A minibinder for the gas vesicle synthesis protein GvpL/GvpF

The binder covered a surface of GvpL/GvpF from Halovivax that comprised a charged helix, several strands and neighbouring loops bearing aromatic and charged side chains. All structures and binding effects described here were predicted by computer, and none was measured.

Target sequence: MSRPYAYGVVDVEETIELSVDGVGDGDTVYPIADRSIAALASDIESAEPERSDENVRRHDEVLRAVMTADGGRTVVPMRYGMVFRDEETLKNVLSGARDAFEDALRTVEGAEELGVSVVTPPSGSVDEAAITATVEDELEPLAREVVNNRLFSDRLVCNRSFLVDRDDRDAFDEAVGRLEERHDGAIVRYTGPYAPYSFVDVKIGAQQ

Starting binder, a helical protein of 72 residues: MEEKLTDEELRNLALLFYFAFEMYMEAREKESPQWPHYAYEFRKLKKLFRKALKNNPEKAEKFKEFIKELLQ

The predicted pose of the binder on its target:
Amino acid sequence: MSRPYAYGVVDVEETIELSVDGVGDGDTVYPIADRSIAALASDIESAEPERSDENVRRHDEVLRAVMTADGGRTVVPMRYGMVFRDEETLKNVLSGARDAFEDALRTVEGAEELGVSVVTPPSGSVDEAAITATVEDELEPLAREVVNNRLFSDRLVCNRSFLVDRDDRDAFDEAVGRLEERHDGAIVRYTGPYAPYSFVDVKIGAQQ
Amino acid sequence: MEEKLTDEELRNLALLFYFAFEMYMEAREKESPQWPHYAYEFRKLKKLFRKALKNNPEKAEKFKEFIKELLQ
């Protein structure tokens, strides 16, 4: 019995259909629309897909493809594992959370999530305060929003997610380049673009 | 294309790989919404790291020792 696995939500005017490898061996991503919004989904047989490296990769790759196709679109990503009984059930969830999805779509409109981490080598001598100042003075002003992620190691000087307008991407890339050049004793990990997971939080099923 | 890397370049690559692994495991344990990002980046760096070891076989044991030190 086939079920929709939902990846994210788009404005109904920005729906797309893709032939891609989806979670649980689904091969087509298709829209399920409910008035102003649509979920992008693929077919899955299991109600509880394995949290394997392959399935998690497929989830992220679908969202990246949705976000970047046709010159880019705004997508509100769902967390991994959102499987619904059927299309009607998914539409009911969209209807019940419509205002929240519309607010989230506006919050992240035209933007992408980028990650910047700064790591010190074991033998390196780095000025952590100067690195933090560069991030705050040159990267944060180019972002709409910033999330500070946990520093789980003494060698991790910065671990931040940035919500950056697509139009500001080149400027942000250049600022990251200056961060790298200015702090030669540090290693900059620059990642993305991602669907903006860190910047939206639409709760589904919590509306009981 | 076969590229020889300096000891420092190999150590920096190993460090990046190690932190990609740590970020992935942290996100997985906490079921972080960022889990898919970290899984994707870990797989990318894993491929780069494997390629670096293949292209620098005489240094492969040093890389493995460096990774073990980071786990300390």
């Amino acid at each position: 019995m086939s079920r929709p696995y939902a990846y994210g939500v788009v404005d109904v005017e920005e729906t797309i259909e893709l032939s891609v490898d989806g979670v649980g061996d689904g091969d087509t991503v298709y829209p399920i629309a409910d008035r102003s919004i649509a979920a992008l989904a693929s077919d899955i047989e299991s109600a509880e897909p394995e949290r394997s490296d392959e399935n998690v990769r497929r989830h992220d790759e679908v969202l990246r493809a949705v976000m970047t196709a046709d010159g880019g679109r705004t997508v509100v990503p769902m967390r991994y594992g959102m499987v619904f009984r059927d299309e009607e059930t998914l539409k009911n969830v969209l209807s019940g959370a419509r205002d929240a999805f519309e607010d989230a779509l506006r919050t992240v409109e035209g933007a992408e999530e980028l990650g910047v981490s700064v790591v010190t080598p074991p033998s390196g001598s780095v000025d952590e305060a100067a690195i933090t100042a560069t991030v705050e003075d040159e990267l944060e002003p180019l972002a709409r929003e910033v999330v500070n992620n946990r520093l789980f190691s003494d060698r991790l000087v910065c671990n931040r997610s940035f919500l950056v307008d697509r139009d500001d991407r080149d400027a942000f890339d250049e600022a990251v380049g200056r961060l790298e050049e200015r702090h030669d004793g540090a290693i900059v990990r620059y990642t993305g673009p991602y669907a903006p997971y860190s910047f939206v939080d639409v709760k589904i099923g919590a509306q009981q | 294309m076969e590229e020889k890397l300096t000891d420092e370049e190999l150590r920096n690559l190993a460090l990046l790989f190690y932190f990609a692994f740590e970020m992935y495991m942290e996100a997985r344990e906490k079921e972080s919404p960022q889990w898919p990002h970290y899984a994707y980046e870990f797989r990318k760096l894993k491929k780069l790291f494997r390629k670096a070891l293949k292209n620098n076989p005489e240094k492969a044991e040093k890389f493995k020792e460096f990774i073990k030190e980071l786990l300390q």

Each candidate was made from the incumbent, the best design up to that point, and compared with it. All substitutions were in the binder.

1. Glu41→Gln was predicted to bind less well than the incumbent. Glu41, in the second helix, had rested against target Thr191 and Tyr194 and hydrogen-bonded to the latter. The candidate could not be placed reliably on the target. Since glutamine keeps the size of glutamate, the negative charge probably mattered.

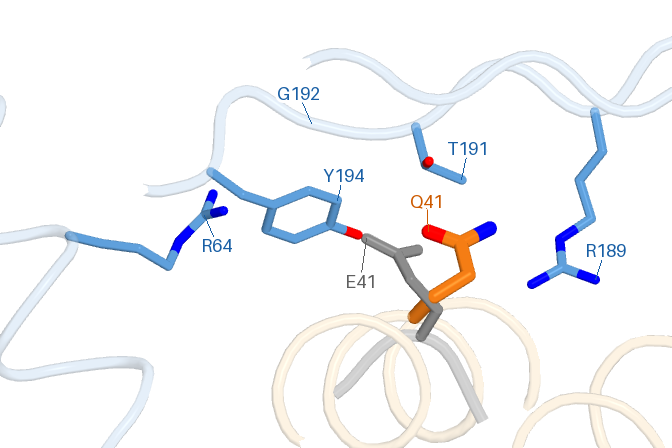
Glu41→Gln near target Arg189, Thr191 and Tyr194, with the old side chain gray, the new one orange and target residues blue. Dashes in these pictures mark polar contacts in a single prediction; the discussion ignores those that don't recur across predictions.

2. With Glu22→Met and His37→Phe, the modelled bond with the target was about as strong as the incumbent's. Met22, in the first helix, met target Phe152 as the glutamate had. Phe37 kept the histidine's contact with target Tyr194 and added Tyr197, without evident benefit.

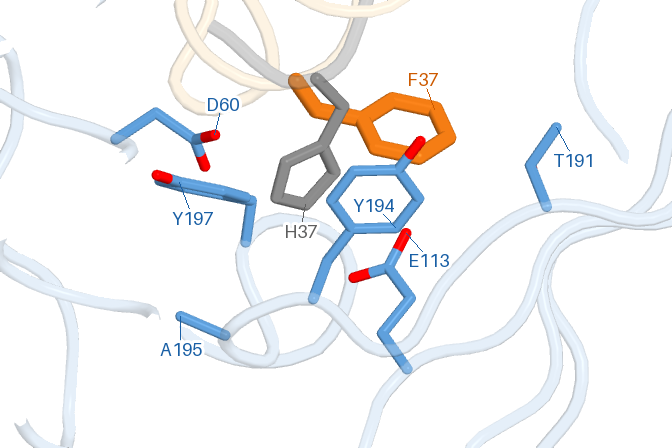
His37→Phe with target Tyr194 and Tyr197.

3. The computed outcome of Pro36→Arg with Tyr40→Lys was strongly negative for binding. In the second helix, Pro36 had nestled among target Val56, His59 and Tyr197, while Tyr40 lay against Glu61 and Arg64. No dependable pose emerged. Arginine may have been too long and polar for the proline's niche, although the lysine could also have been responsible.

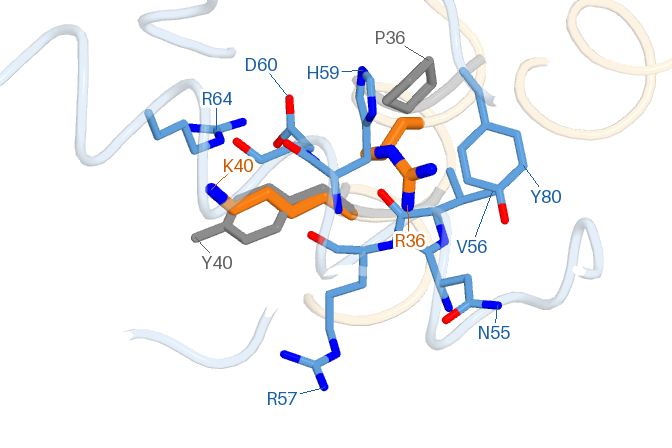
Pro36→Arg and Tyr40→Lys laid onto the earlier design's pose, near target Val56, His59, Asp60 and Arg64.

4. Pro36→Trp with Glu41→Val likely made a poorer binder than the incumbent. Its position on the target was uncertain. Tryptophan might have crowded the proline's site, and valine could not reproduce the hydrogen bond to target Tyr194, but the two effects were not separated.

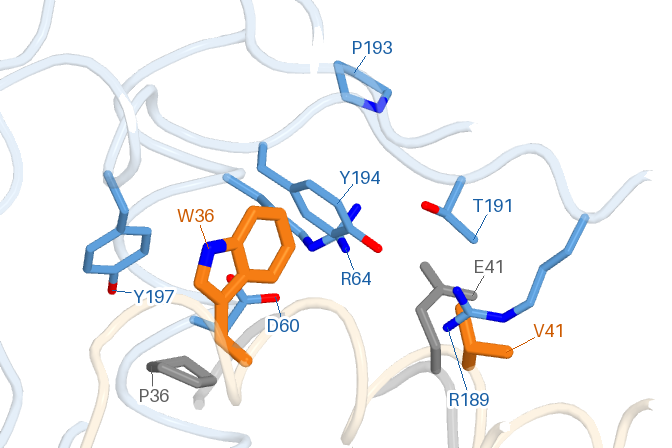
Pro36→Trp and Glu41→Val laid onto the earlier design's pose, near target Arg189, Tyr194 and Tyr197.

5. Tyr24→Phe with Tyr38→Lys was expected to weaken binding. The first removed the hydroxyl that bonded to target Asp53; the second introduced a positive charge where tyrosine had grazed target Asn149, Asn159 and Arg189. Either could have been costly, and no trustworthy pose was available to decide.

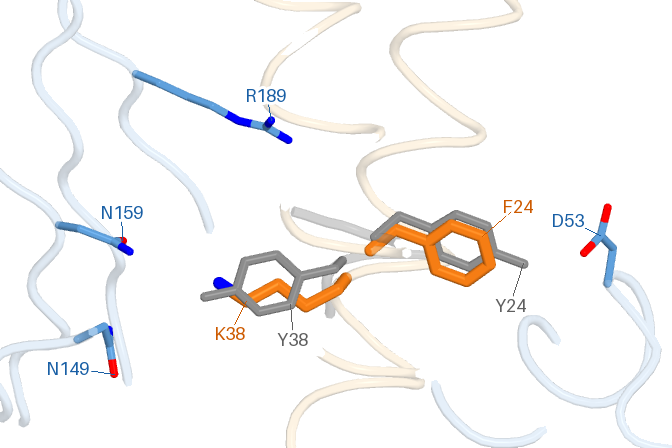
Tyr38→Lys and Tyr24→Phe with target Asp53, Asn149, Asn159 and Arg189.

6. Pro33→Tyr tied with the incumbent in predicted binding. The proline, in the loop between the first two helices, had only brushed target Tyr197. Tyrosine spread across Met78, Arg79, Tyr197 and Val200 and hydrogen-bonded to the backbone of Val202. Other contacts came and went, and the larger footprint brought no net gain.

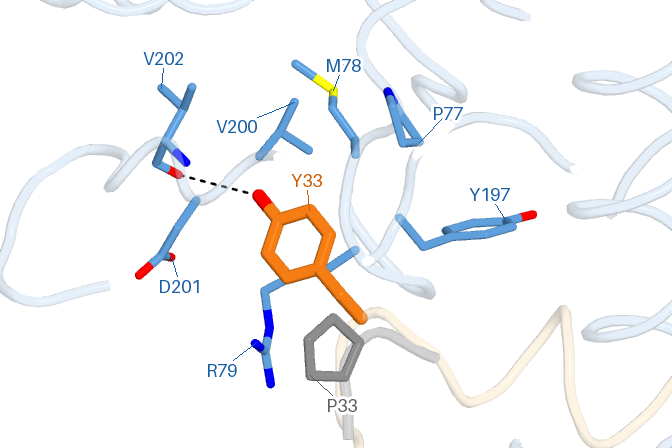
Pro33→Tyr with target Met78, Arg79, Tyr197, Val200 and Val202.

7. In the Arg28→Lys candidate, computed binding was about as strong as in the incumbent. Arg28, late in the first helix, had skimmed target Arg51, whereas lysine found no lasting partner. The bond from binder Tyr24 to target Asp53 also lapsed, while binder Gln34 gained one to target Glu113.

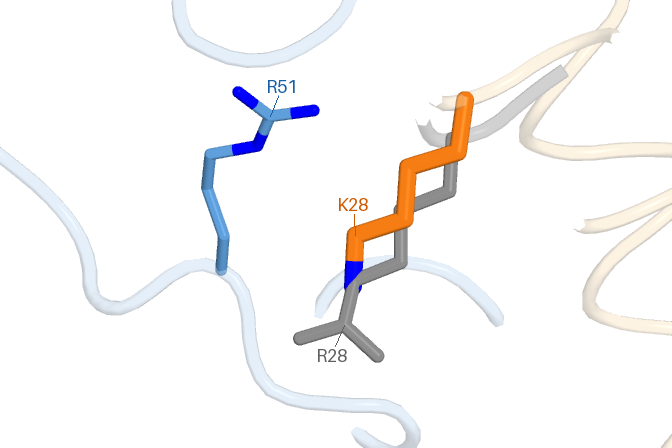
Arg28→Lys beside target Arg51.

8. For Phe19→Arg with Tyr40→Met, the computed outcome was sharply negative. Phe19, in the first helix, had sat among target Val119, Phe152, Ser153 and Arg155, and Tyr40 against Glu61 and Arg64. The candidate had no reliable placement. A positive charge in a largely nonpolar site beside Arg155 was a plausible cause, though the methionine was not tested alone.

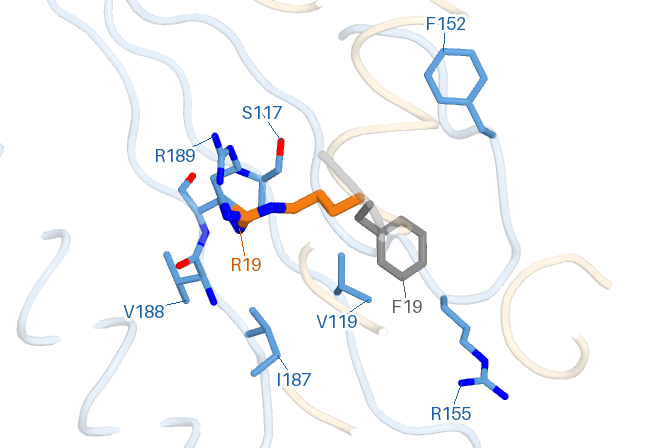
Phe19→Arg with target Val119, Phe152 and Arg155.

9. Arg43→Trp likely made a far better binder, and became the incumbent. Arg43, in the second helix, had pressed against target Arg57, bringing like charges together. Tryptophan kept the contact, presumably relieving the repulsion while offering a broad ring of the kind that arginine favors. Binder Tyr24 also settled against target Asp53, and binder Arg28 formed a backbone hydrogen bond with target Arg51.

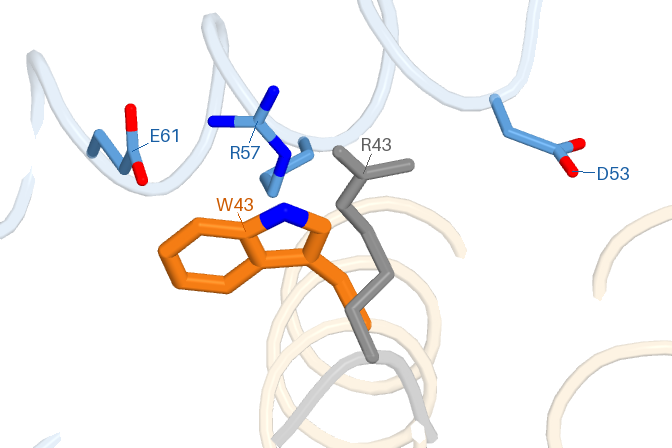
Arg43→Trp with target Asp53, Arg57 and Glu61.

10. Phe19→Tyr with Glu41→Asp was expected to reduce binding. Tyr19 gained a hydrogen bond to target Ser153 but left Arg155. In the incumbent, Glu41 formed a salt bridge with target Arg189; the shorter aspartate paired with Arg64 instead and lost Thr191, while still bonding to Tyr194. Reach may therefore have mattered as well as charge, although Tyr19 could have contributed.

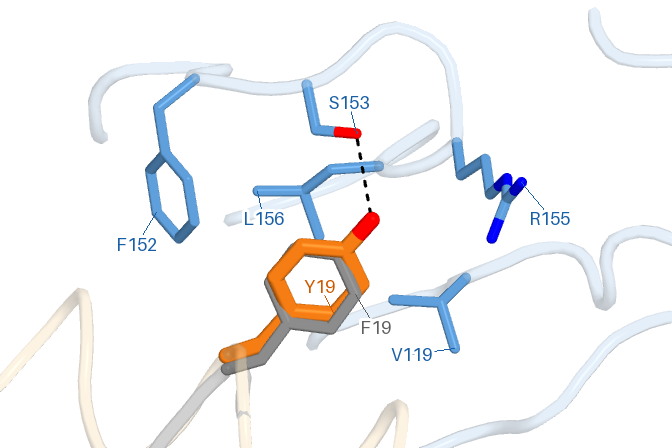
Phe19→Tyr with target Val119, Phe152, Ser153 and Arg155.

11. Glu26→Met with Ala39→Thr held a predicted advantage over the incumbent, and both were carried forward. In the first helix, Met26 gave up a salt bridge with target Arg150 to lie against Phe152. In the second, Thr39 retained the alanine's contacts with target Val56 and Arg57 and extended to Asp53. Closer packing apparently outweighed the lost polar bonds, though neither substitution could be credited alone.

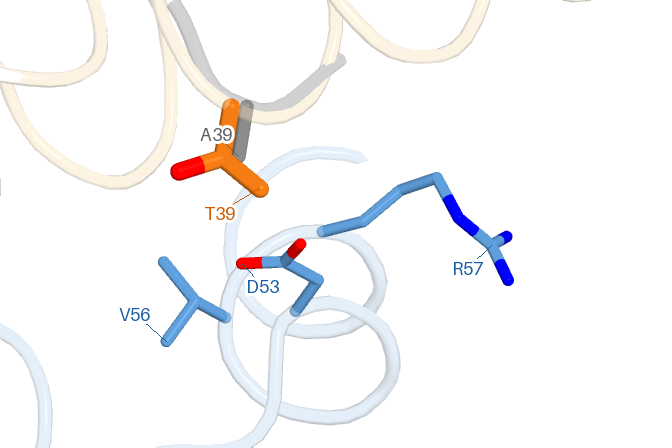
Ala39→Thr with target Asp53, Val56 and Arg57.

12. With Phe19→Leu and Trp43→Tyr, modelled binding roughly matched the incumbent's. Leucine held target Val119 and Phe152 but let go of Ser153, Arg155 and Leu156. Tyr43 stayed against target Arg57 and added a hydrogen bond to Asp53, suggesting that another neutral aromatic ring could serve there.

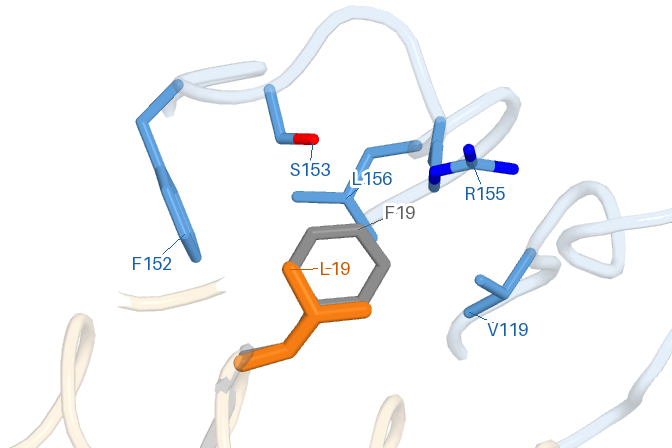
Phe19→Leu with target Val119, Phe152, Ser153, Arg155 and Leu156.

13. The computed outcome of Tyr40→Thr with Phe66→Tyr was positive, and this candidate became the incumbent. Tyr40 had stretched along target Arg57, Asp60, Glu61 and Arg64; the compact threonine hydrogen-bonded to Asp60 and touched Tyr194. Binder Trp43 gained a hydrogen bond to target Asp53. In the third helix, Tyr66 just reached target Pro122, where phenylalanine had no stable contact. Thr40 seemed the likelier contributor but was never isolated.

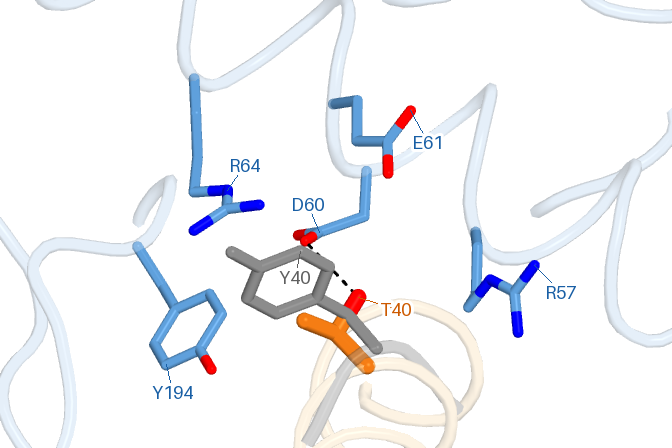
Tyr40→Thr with target Asp60, Arg64 and Tyr194.

14. Pro36→Ile with Leu45→Trp likely made a much poorer binder. Isoleucine retained the proline's neighbours and added target Tyr80, while Trp45, in the second helix, loosened the leucine's contact with target Arg189. Binder Arg28 and Pro33 lost their holds on target Arg51, Arg79 and Asp201. Proline may have been shaping the start of the helix and the preceding loop, or the tryptophan may have fitted badly.

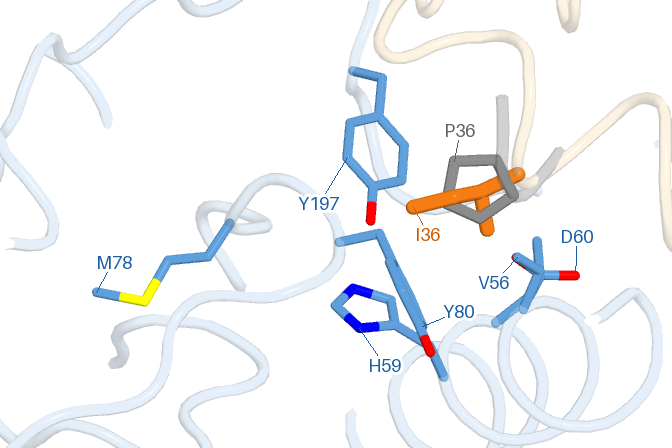
Pro36→Ile with target Val56, His59, Tyr80 and Tyr197.

15. Phe19→Leu with Pro33→Met was expected to leave binding essentially unchanged. Leucine again kept target Val119 and Phe152. Met33 added target Pro77, Met78 and Tyr197 to the proline's Arg79 and Asp201, while binder Trp43 parted from target Asp53. Once more, wider contact from the loop gave no overall gain.

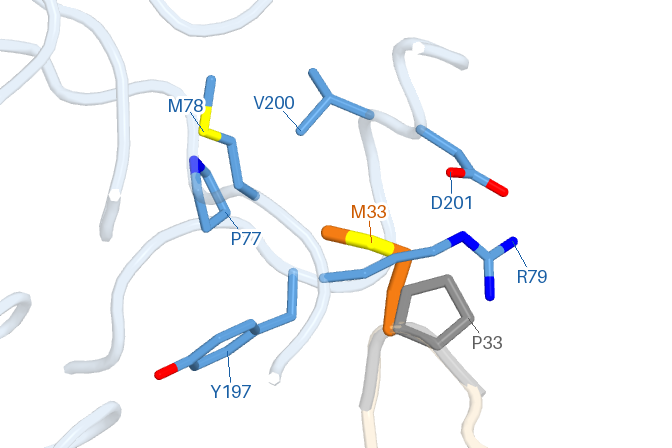
Pro33→Met with target Pro77, Met78, Arg79, Tyr197 and Asp201.

16. Against Leu15→Asn with Tyr24→Phe, the predicted advantage went to the incumbent. In the first helix, asparagine exchanged light, mostly nonpolar contacts around target Val119, Pro121 and Ile187 for a hydrogen bond to Arg155. Phe24 still touched target Asp53 but could not bond to it, and binder Trp43 lost that residue too. Both candidates carrying Phe24 had fallen behind, hinting at a role for the hydroxyl, although each bore another substitution.

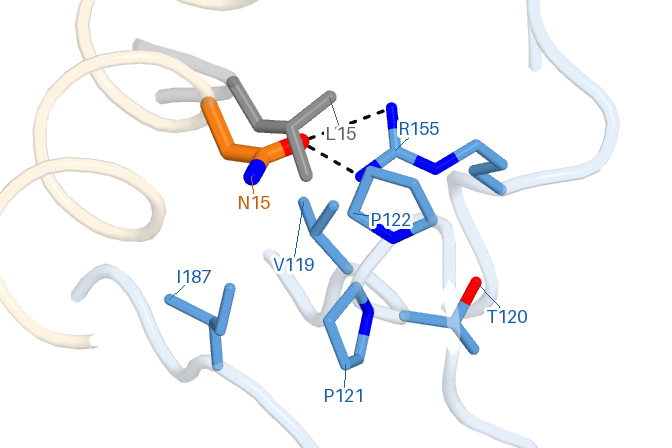
Leu15→Asn with target Val119, Pro121, Arg155 and Ile187.

17. Arg28→Lys, tried on the current incumbent, left the modelled bond with the target about as strong. Both residues made a backbone hydrogen bond with target Arg51, so the choice between these side chains apparently mattered little.

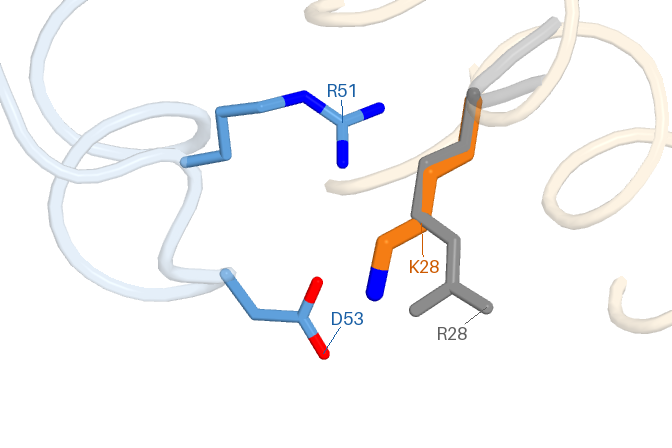
Arg28→Lys with target Arg51 and Asp53.

18. For Glu22→Gln, the computed outcome was flat. Glutamine lay against target Phe152 just as glutamate had, implying that this contact did not depend on charge.

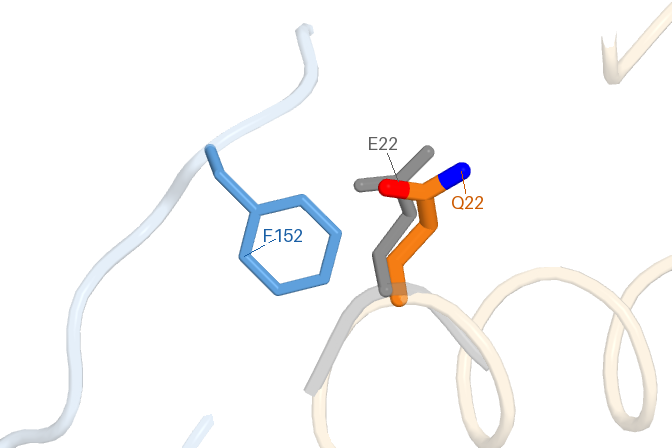
Glu22→Gln beside target Phe152.

The best design was candidate 13, which carried Glu26→Met, Ala39→Thr, Tyr40→Thr, Arg43→Trp and Phe66→Tyr. It had a confidently modelled interface and was predicted to bind far better than the starting design.

Final binder: MEEKLTDEELRNLALLFYFAFEMYMMAREKESPQWPHYTTEFWKLKKLFRKALKNNPEKAEKFKEYIKELLQ

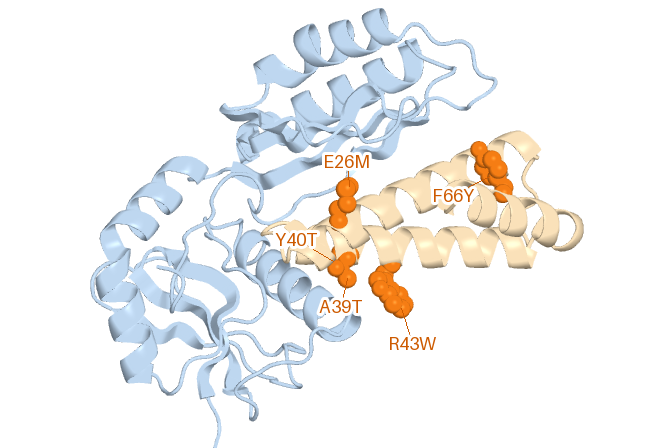
The whole final complex, with the target pale blue, the binder pale orange and side chains that differ from the start as orange spheres.

The predictions favored an interface carried by the binder's first two helices. The clearest preference was for a neutral aromatic at position 43 against target Arg57, in place of a like charge. Glutamate at 41 suited target Arg189 and Tyr194, and Pro36 was worth keeping beside target Val56 and Tyr197, as every candidate replacing either fared worse. On evidence from paired substitutions, the predictions also favored threonines at 39 and 40 along the target's charged helix, Tyr24 facing Asp53, and nonpolar side chains at 19 (phenylalanine or leucine) and 26 (methionine) around Phe152.

Removing the charge at 41 was unfavorable. So were combinations that shortened that side chain, placed positive charge at 19, 36, 38 or 40, made 15 polar, or enlarged 36 or 45. Positions 22, 28, 33 and 37 tolerated the substitutions tried, but extra contacts there brought no predicted gain.